A binder for this site on Arabidopsis thaliana SUV3, the mitochondrial DExH-box ATP-dependent RNA helicase DExH16, faced a mixed surface. Lysines and arginines lay among acidic, aromatic and aliphatic side chains, and covering such charges costs their hydration unless the binder offers something in return. The binder was a nanobody, compared here across a ranked series of variants. All structures were predicted, and every statement about binding rests on scoring those models rather than on measurement.

Target sequence: LVEDILKVTGDDVEVHTYERLSPLVPLKVPVSSVSSIKTGDCLVTFSRKDIYAYKKTIERAGKHLCSVVYGSLPPETRTAQATRFNDETNDFDVLVASDAIGMGLNLNISRIIFSTLQKYDGSETRDLTVSEIKQIAGRAGRFQSKFPIGEVTCLHKEDLPLLHSSLKSPSPILERAGLFPTFDLLS

Starting nanobody: DVQLVESGGGLVQPGGSLRLSCAASGFTFDKYDVGWFRQAPGKEREFIGAIYYHGRDTWYAVSEKGRFTISRDNSKNTLYLQMNSLRPEDTAVYYCAAGNESDSPDFESDYWGQGTLVTVSS

Here is the predicted structure of the unmutated complex.
Amino acid sequence: LVEDILKVTGDDVEVHTYERLSPLVPLKVPVSSVSSIKTGDCLVTFSRKDIYAYKKTIERAGKHLCSVVYGSLPPETRTAQATRFNDETNDFDVLVASDAIGMGLNLNISRIIFSTLQKYDGSETRDLTVSEIKQIAGRAGRFQSKFPIGEVTCLHKEDLPLLHSSLKSPSPILERAGLFPTFDLLS
Amino acid sequence: DVQLVESGGGLVQPGGSLRLSCAASGFTFDKYDVGWFRQAPGKEREFIGAIYYHGRDTWYAVSEKGRFTISRDNSKNTLYLQMNSLRPEDTAVYYCAAGNESDSPDFESDYWGQGTLVTVSS
């Protein structure tokens, strides 16, 4: 999530961006096996089927339990999943989520892991856009979180070049994901 | 042979509570996600909610809004559904179901119980 502060000097309207104030570190090594999953990871995928499959795969390895977030979850459930992930007192310390992770949730993510850089958009499977990649990757290491330095990588080595090139592209200062007041979706 | 046997159904007044049980046998219960469905007369079978194989996580259909609680006891091979604040619209046959290591988020069932009738009326 990139937060923007808008300040316009002239009438001195300040742009209040909640820009990424903490570093985002693109890793050069993929997460190739579940043994490399660690506390604070968010594995991003783009179907409900894959979310469930990755949750089971990670949990059956026996080291982590997973919270899940995706767009069709009821708002109360999304909030409960986020709260559980952020809570250091339990072992639900990994998140498996869709691109809905920016839907007004406070998530203390240490590392974003893209399971793929393609998504099915309702009619075809397509590459994620640079904007989509940046928005998702920017959720790692949020300012004023317990993980101020965010990491990002992929599950598969073959996706790293696109990830890295996308993150090097100029970020539009005026691109404002979440520019409307943030709401939990009404239940 | 795999068996899922529901019990605990019956007649209850609106606003009342009821606890359903589902006894499982013939498979490794703690390797299966298990859940509850219901079917009102003349309607399609409706997902209520499910609980993961380890018993530490649940998910519910949006329509439940916190009135129902699913739990399991892997040592007794039993699934439970606690239903509170029952309404006449909850009248249905309630089925337990088990899905093995499915990769579907919508709880695909391999096995079904025979159902237990819950009637909510004054």

Residues are numbered sequentially along each chain, not by an antibody scheme. All mutations were in the binder, and the starting design, which had no reliable modelled pose, served as the first lead.

## Trial 1: K31E and Y53W

Provided K31E and Y53W were present, the binder's predicted hold tightened greatly. E31 in CDR1 made a backbone hydrogen bond to target R60, while W53 in CDR2 lay against target E59 and R60. The broad indole may have suited their aliphatic stems, and removing a lysine may have eased repulsion, but neither effect was isolated. This variant became the current lead.

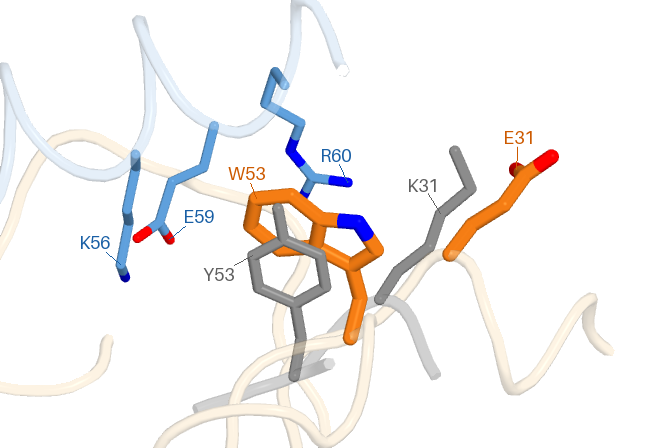
Y53W and K31E beside target K56, E59 and R60, with old side chains gray, new ones orange and target residues blue. Only one of the repeated predictions is pictured each time, with dashes for its possible hydrogen bonds; the text counts only contacts that most of the models share.

## Trial 2: W53D and P105I

The W53D and P105I variant showed sharply reduced predicted binding. In the current lead, W53 covered target E59 and R60, and P105 in CDR3 rested on target K49 and Y52. With both replaced, the binder could not be placed reliably, and neither mutation was kept.

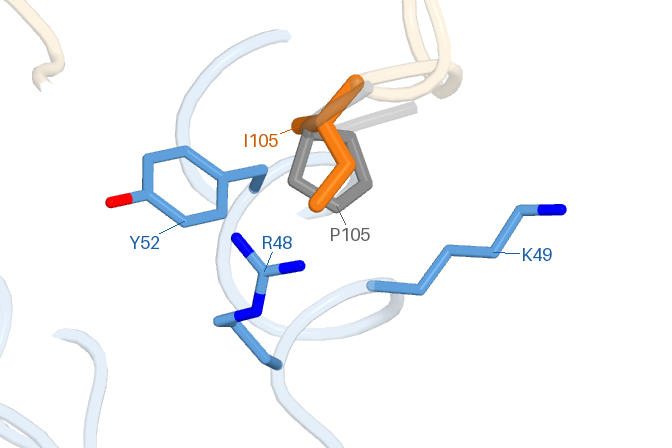
P105I near target R48, K49 and Y52.

## Trial 3: R56L and P105L

Given R56L and P105L, the binder was expected to bind far worse. R56 in CDR2 had formed a salt bridge with target D91 and leaned on target L65 and F92. Leucine could not supply that charge, although the loss of P105 may also have mattered. No dependable pose emerged, and the current lead stayed.

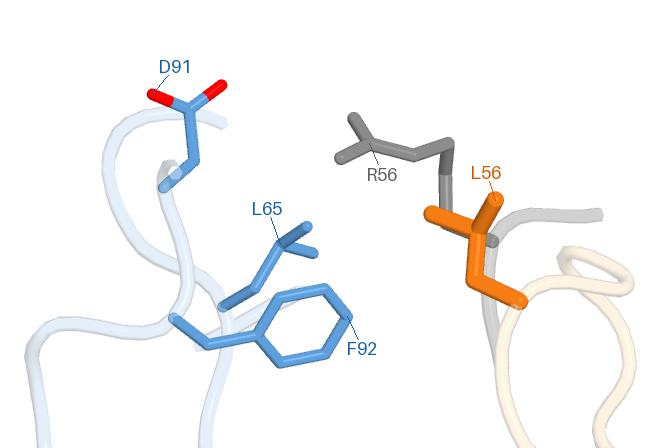
R56L near target L65, D91 and F92.

## Trial 4: H54Y and P105V

With H54Y and P105V present, the modelled hold loosened greatly. H54 in CDR2 had hydrogen-bonded to target E59 and touched target L65, an arrangement the longer tyrosine might not fit. Valine also removed proline's constraint on CDR3. The pose was too uncertain to interpret, and both mutations were dropped.

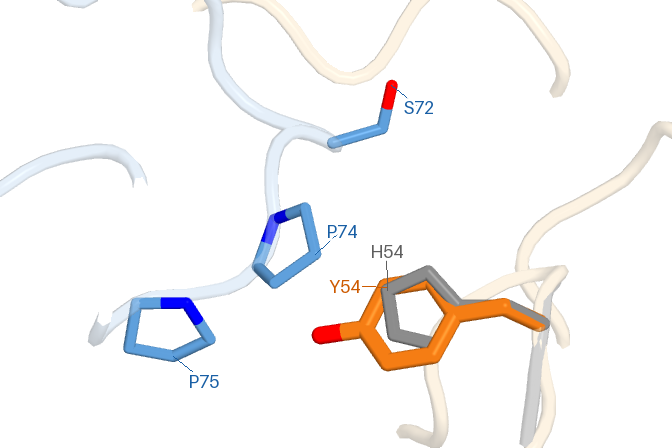
H54Y with target S72, P74 and P75, the old binder overlaid on the new pose.

## Trial 5: E31K and H54Y

The E31K and H54Y variant showed much weaker computed binding. It altered the residues that had bonded to target R60 and E59, and had no trustworthy pose. Lysine may have been unwelcome near the target's arginine, but its effect could not be separated from that of H54Y. The current lead was unchanged.

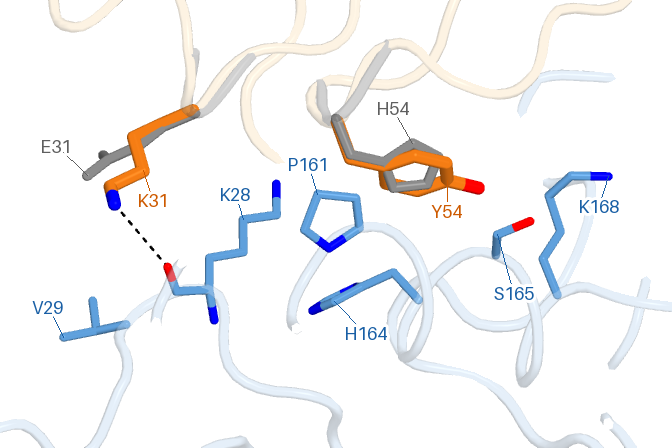
H54Y and E31K with target K28, V29, P161, H164, S165 and K168, the old binder overlaid on the new pose.

## Trial 6: E101Y and P105L

Once given E101Y and P105L, the binder was predicted to bind better. Y101 kept the backbone hydrogen bond to target K56, whereas L105 gave up proline's contacts and found no lasting partner. Elsewhere in CDR3, N100 gained a hydrogen bond to target K56 and D103 settled against target Y52, suggesting an indirect benefit through loop shape. Both mutations entered the current lead.

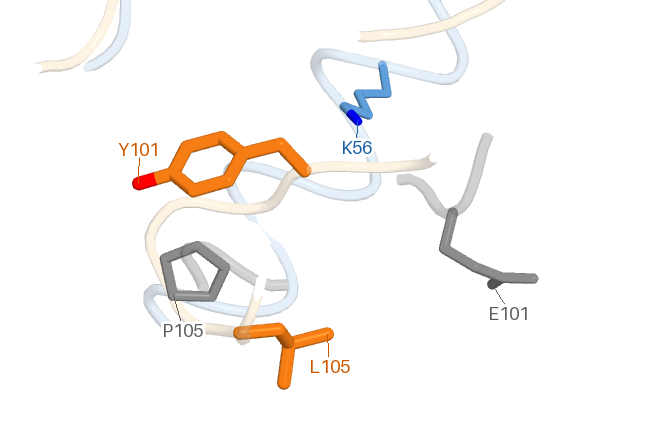
P105L and E101Y with target K56, the old binder overlaid on the new pose.

## Trial 7: W53D and S104F

With W53D and S104F in place, the predicted hold stayed about the same. W53 had lain across target K56, E59 and R60; D53 instead formed salt bridges with target K56 and R60. In CDR3, S104 had grazed target R48, and F104 made no consistent contact.

The pose shifted, bringing binder W59 against target V68 and Q81 but separating binder H54 from its seat on target E59. Gains and losses may have balanced, and the current lead was retained.

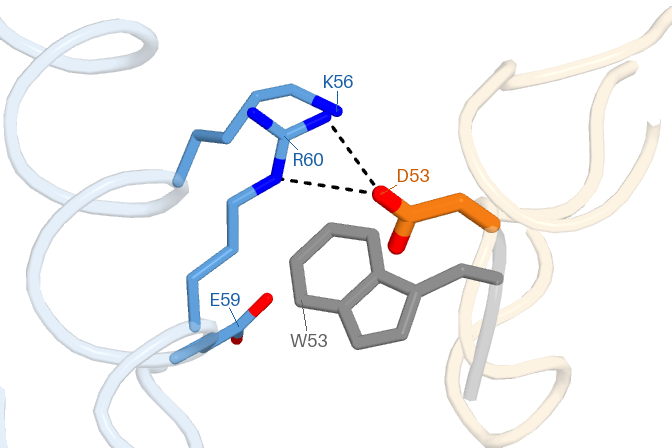
W53D beside target K56, E59 and R60.

## Trial 8: W53M and L105P

The W53M and L105P variant showed greatly reduced predicted binding and could not be positioned with confidence. Methionine offered target K56 and R60 neither a flat ring nor an opposite charge. L105 had lacked a stable contact, so any harm from proline probably came through the loop's conformation. Neither mutation was carried forward.

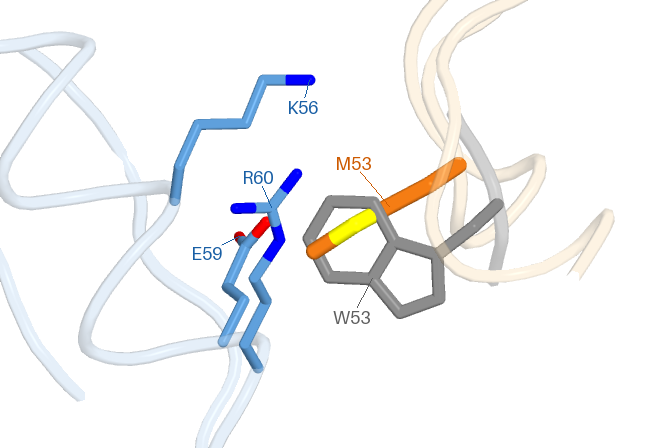
W53M beside target K56, E59 and R60.

## Trial 9: S102A and L105P

Given S102A and L105P, the binder was expected to bind much worse. Where S102 in CDR3 had only brushed target Y52, A102 pressed against it and made a backbone hydrogen bond, while P105 met target R48. However, binder W53 lost target K56, E59 and R60, which plausibly outweighed these local gains. The current lead stood.

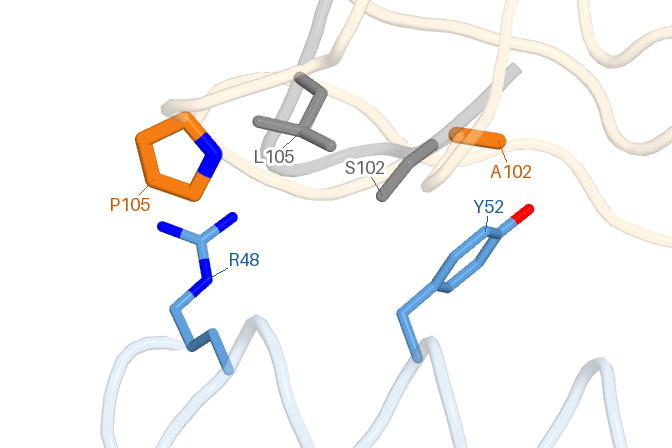
S102A and L105P near target R48 and Y52.

## Trial 10: N100Q and S104Y

Provided N100Q and S104Y were present, the computed hold tightened greatly. Q100 bonded to target K56 as N100 had, now through a backbone hydrogen bond. Unlike the small serine, Y104 nestled against target Y52, V68 and Q81, with a hydrogen bond to target R84 and a backbone one to target Y52. A ring tipped with a hydroxyl appeared well matched to this partly polar patch.

In the shifted pose, binder L105 reached target R48, Y70 and L73, while binder D33, Y52 and W53 lost contacts with target K56. The pair joined the current lead and shared the credit.

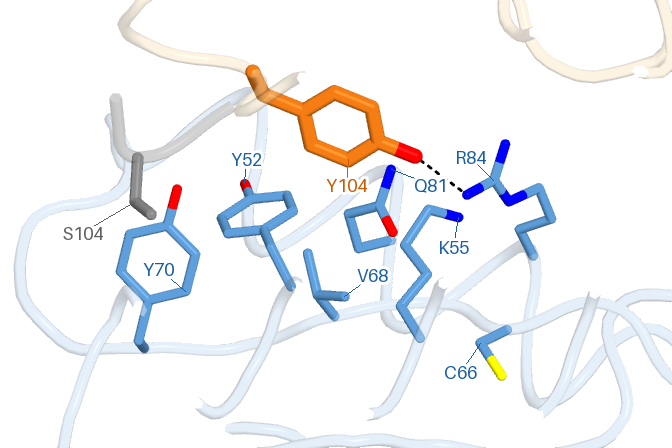
S104Y among target Y52, V68, Q81 and R84, the old binder overlaid on the new pose.

## Trial 11: H54Y

The H54Y variant showed far weaker predicted binding, with no reliable pose. This time the mutation stood alone, so the loss was its own. The compact histidine had fitted against target E59 and L65 while hydrogen-bonding to the glutamate, a geometry tyrosine presumably could not reproduce. H54 was kept.

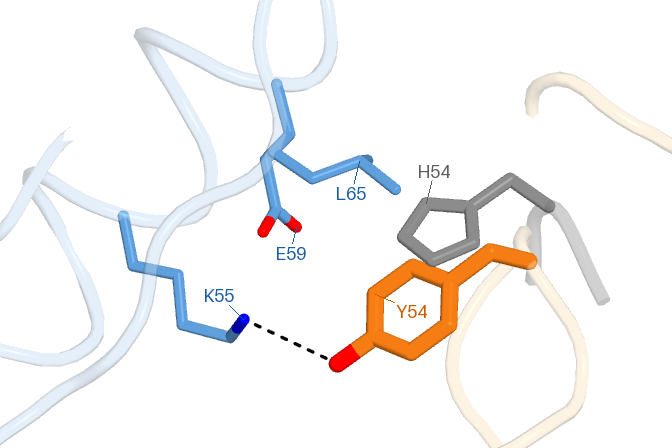
H54Y near target K55, E59 and L65.

## Trial 12: Y104D

Given Y104D, the binder was predicted to bind far worse. D104 abandoned tyrosine's partners for a salt bridge with target R48, the pose moved, and binder D103 lost its own bridge to that arginine. The new charge pair apparently just replaced an existing one, leaving the ring's loss uncompensated. The current lead kept Y104.

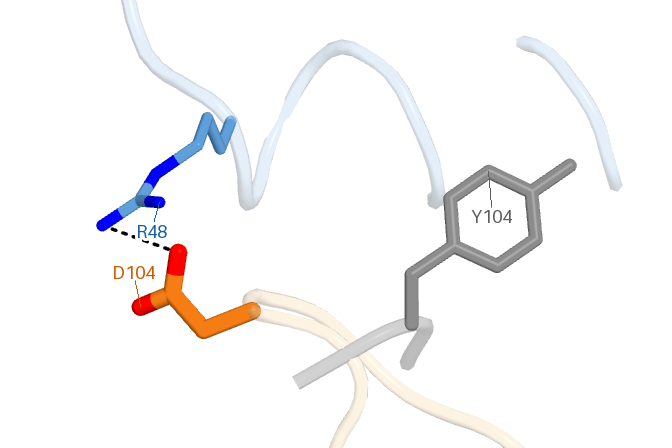
Y104D with target R48, the old binder overlaid on the new pose.

## Trial 13: D57E and Y101V

With D57E and Y101V present, the modelled hold loosened. E57 in CDR2 preserved aspartate's salt bridges to target K55 and R84, its contact with target F92 and its closeness to the like-charged target E59, and added a hydrogen bond to target Q81. Y101 had skimmed target K56, whereas V101 rested on target Y52.

These contacts did not explain the decline, though binder Q100 losing target K56 and binder D103 losing target Y52 may have contributed. Neither mutation was adopted.

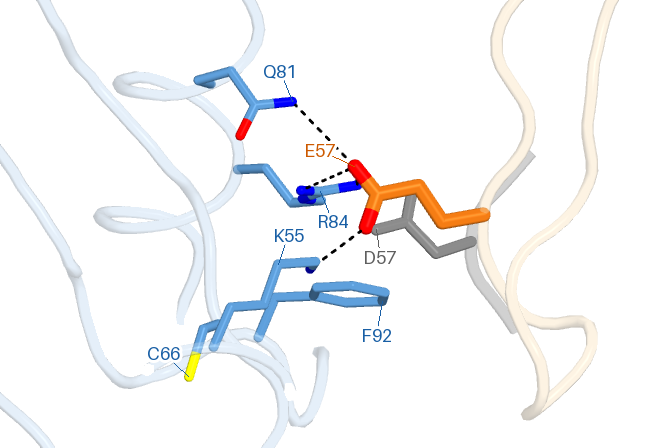
D57E among target K55, C66, Q81, R84 and F92.

## Trial 14: W53Y and Q100N

The W53Y and Q100N variant showed sharply reduced computed binding. Y53 touched target K56 and hydrogen-bonded to target E59, replacing tryptophan's cover of target E59 and R60. The backbone bond at binder position 100 moved from target K56 to target Y52. Binder H54 and R56 both came away from target L65, suggesting a less well seated CDR2. The current lead remained.

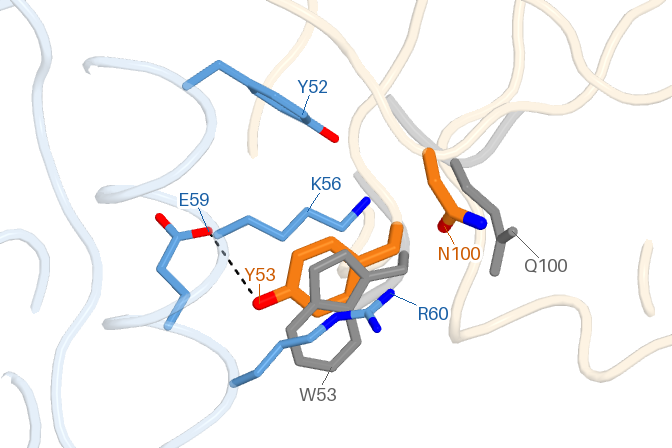
W53Y and Q100N near target Y52, K56, E59 and R60.

## The final design and its site

The best design was that of trial 10, carrying K31E, Y53W, N100Q, E101Y, S104Y and P105L. It was predicted to bind far better than the start, with a confidently modelled interface.

Final nanobody: DVQLVESGGGLVQPGGSLRLSCAASGFTFDEYDVGWFRQAPGKEREFIGAIYWHGRDTWYAVSEKGRFTISRDNSKNTLYLQMNSLRPEDTAVYYCAAGQYSDYLDFESDYWGQGTLVTVSS

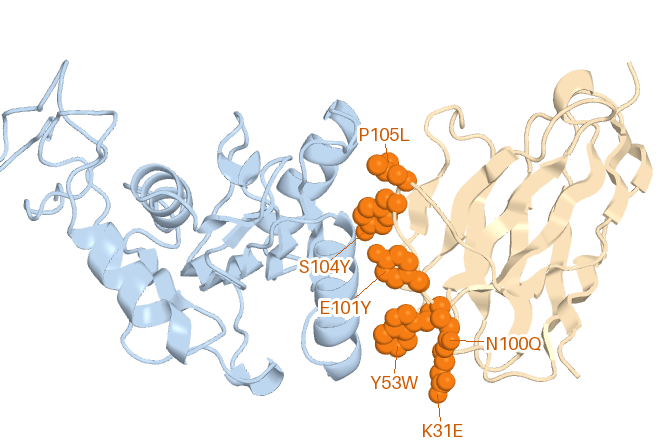
The final complex, with the target pale blue, the binder pale orange and side chains that differ from the start as orange spheres.

The predictions favored an interface carried by CDR2 and CDR3. The clearest evidence supported a compact hydrogen-bonding histidine at binder position 54, against target E59 and L65, and a tyrosine at 104, among target Y52, V68, Q81 and R84. Paired mutations supported a broad ring at 53, although aspartate was tolerated alongside S104F, and a leucine at 105, which finally lay against target R48, Y70, L73 and P74.

Around these, the favored design matched charges: binder R56 with target D91, binder D57 with target K55 and R84, and binder D103 with target R48. Binder E31 and Q100 added backbone hydrogen bonds, which said less about the side chains needed there. The predictions disfavored tyrosine at 54, aspartate at 104 and, less certainly, removing the charge at 56 or restoring proline at 105. They also argued against gaining local contacts at the expense of CDR2's fit on target E59, R60 and L65.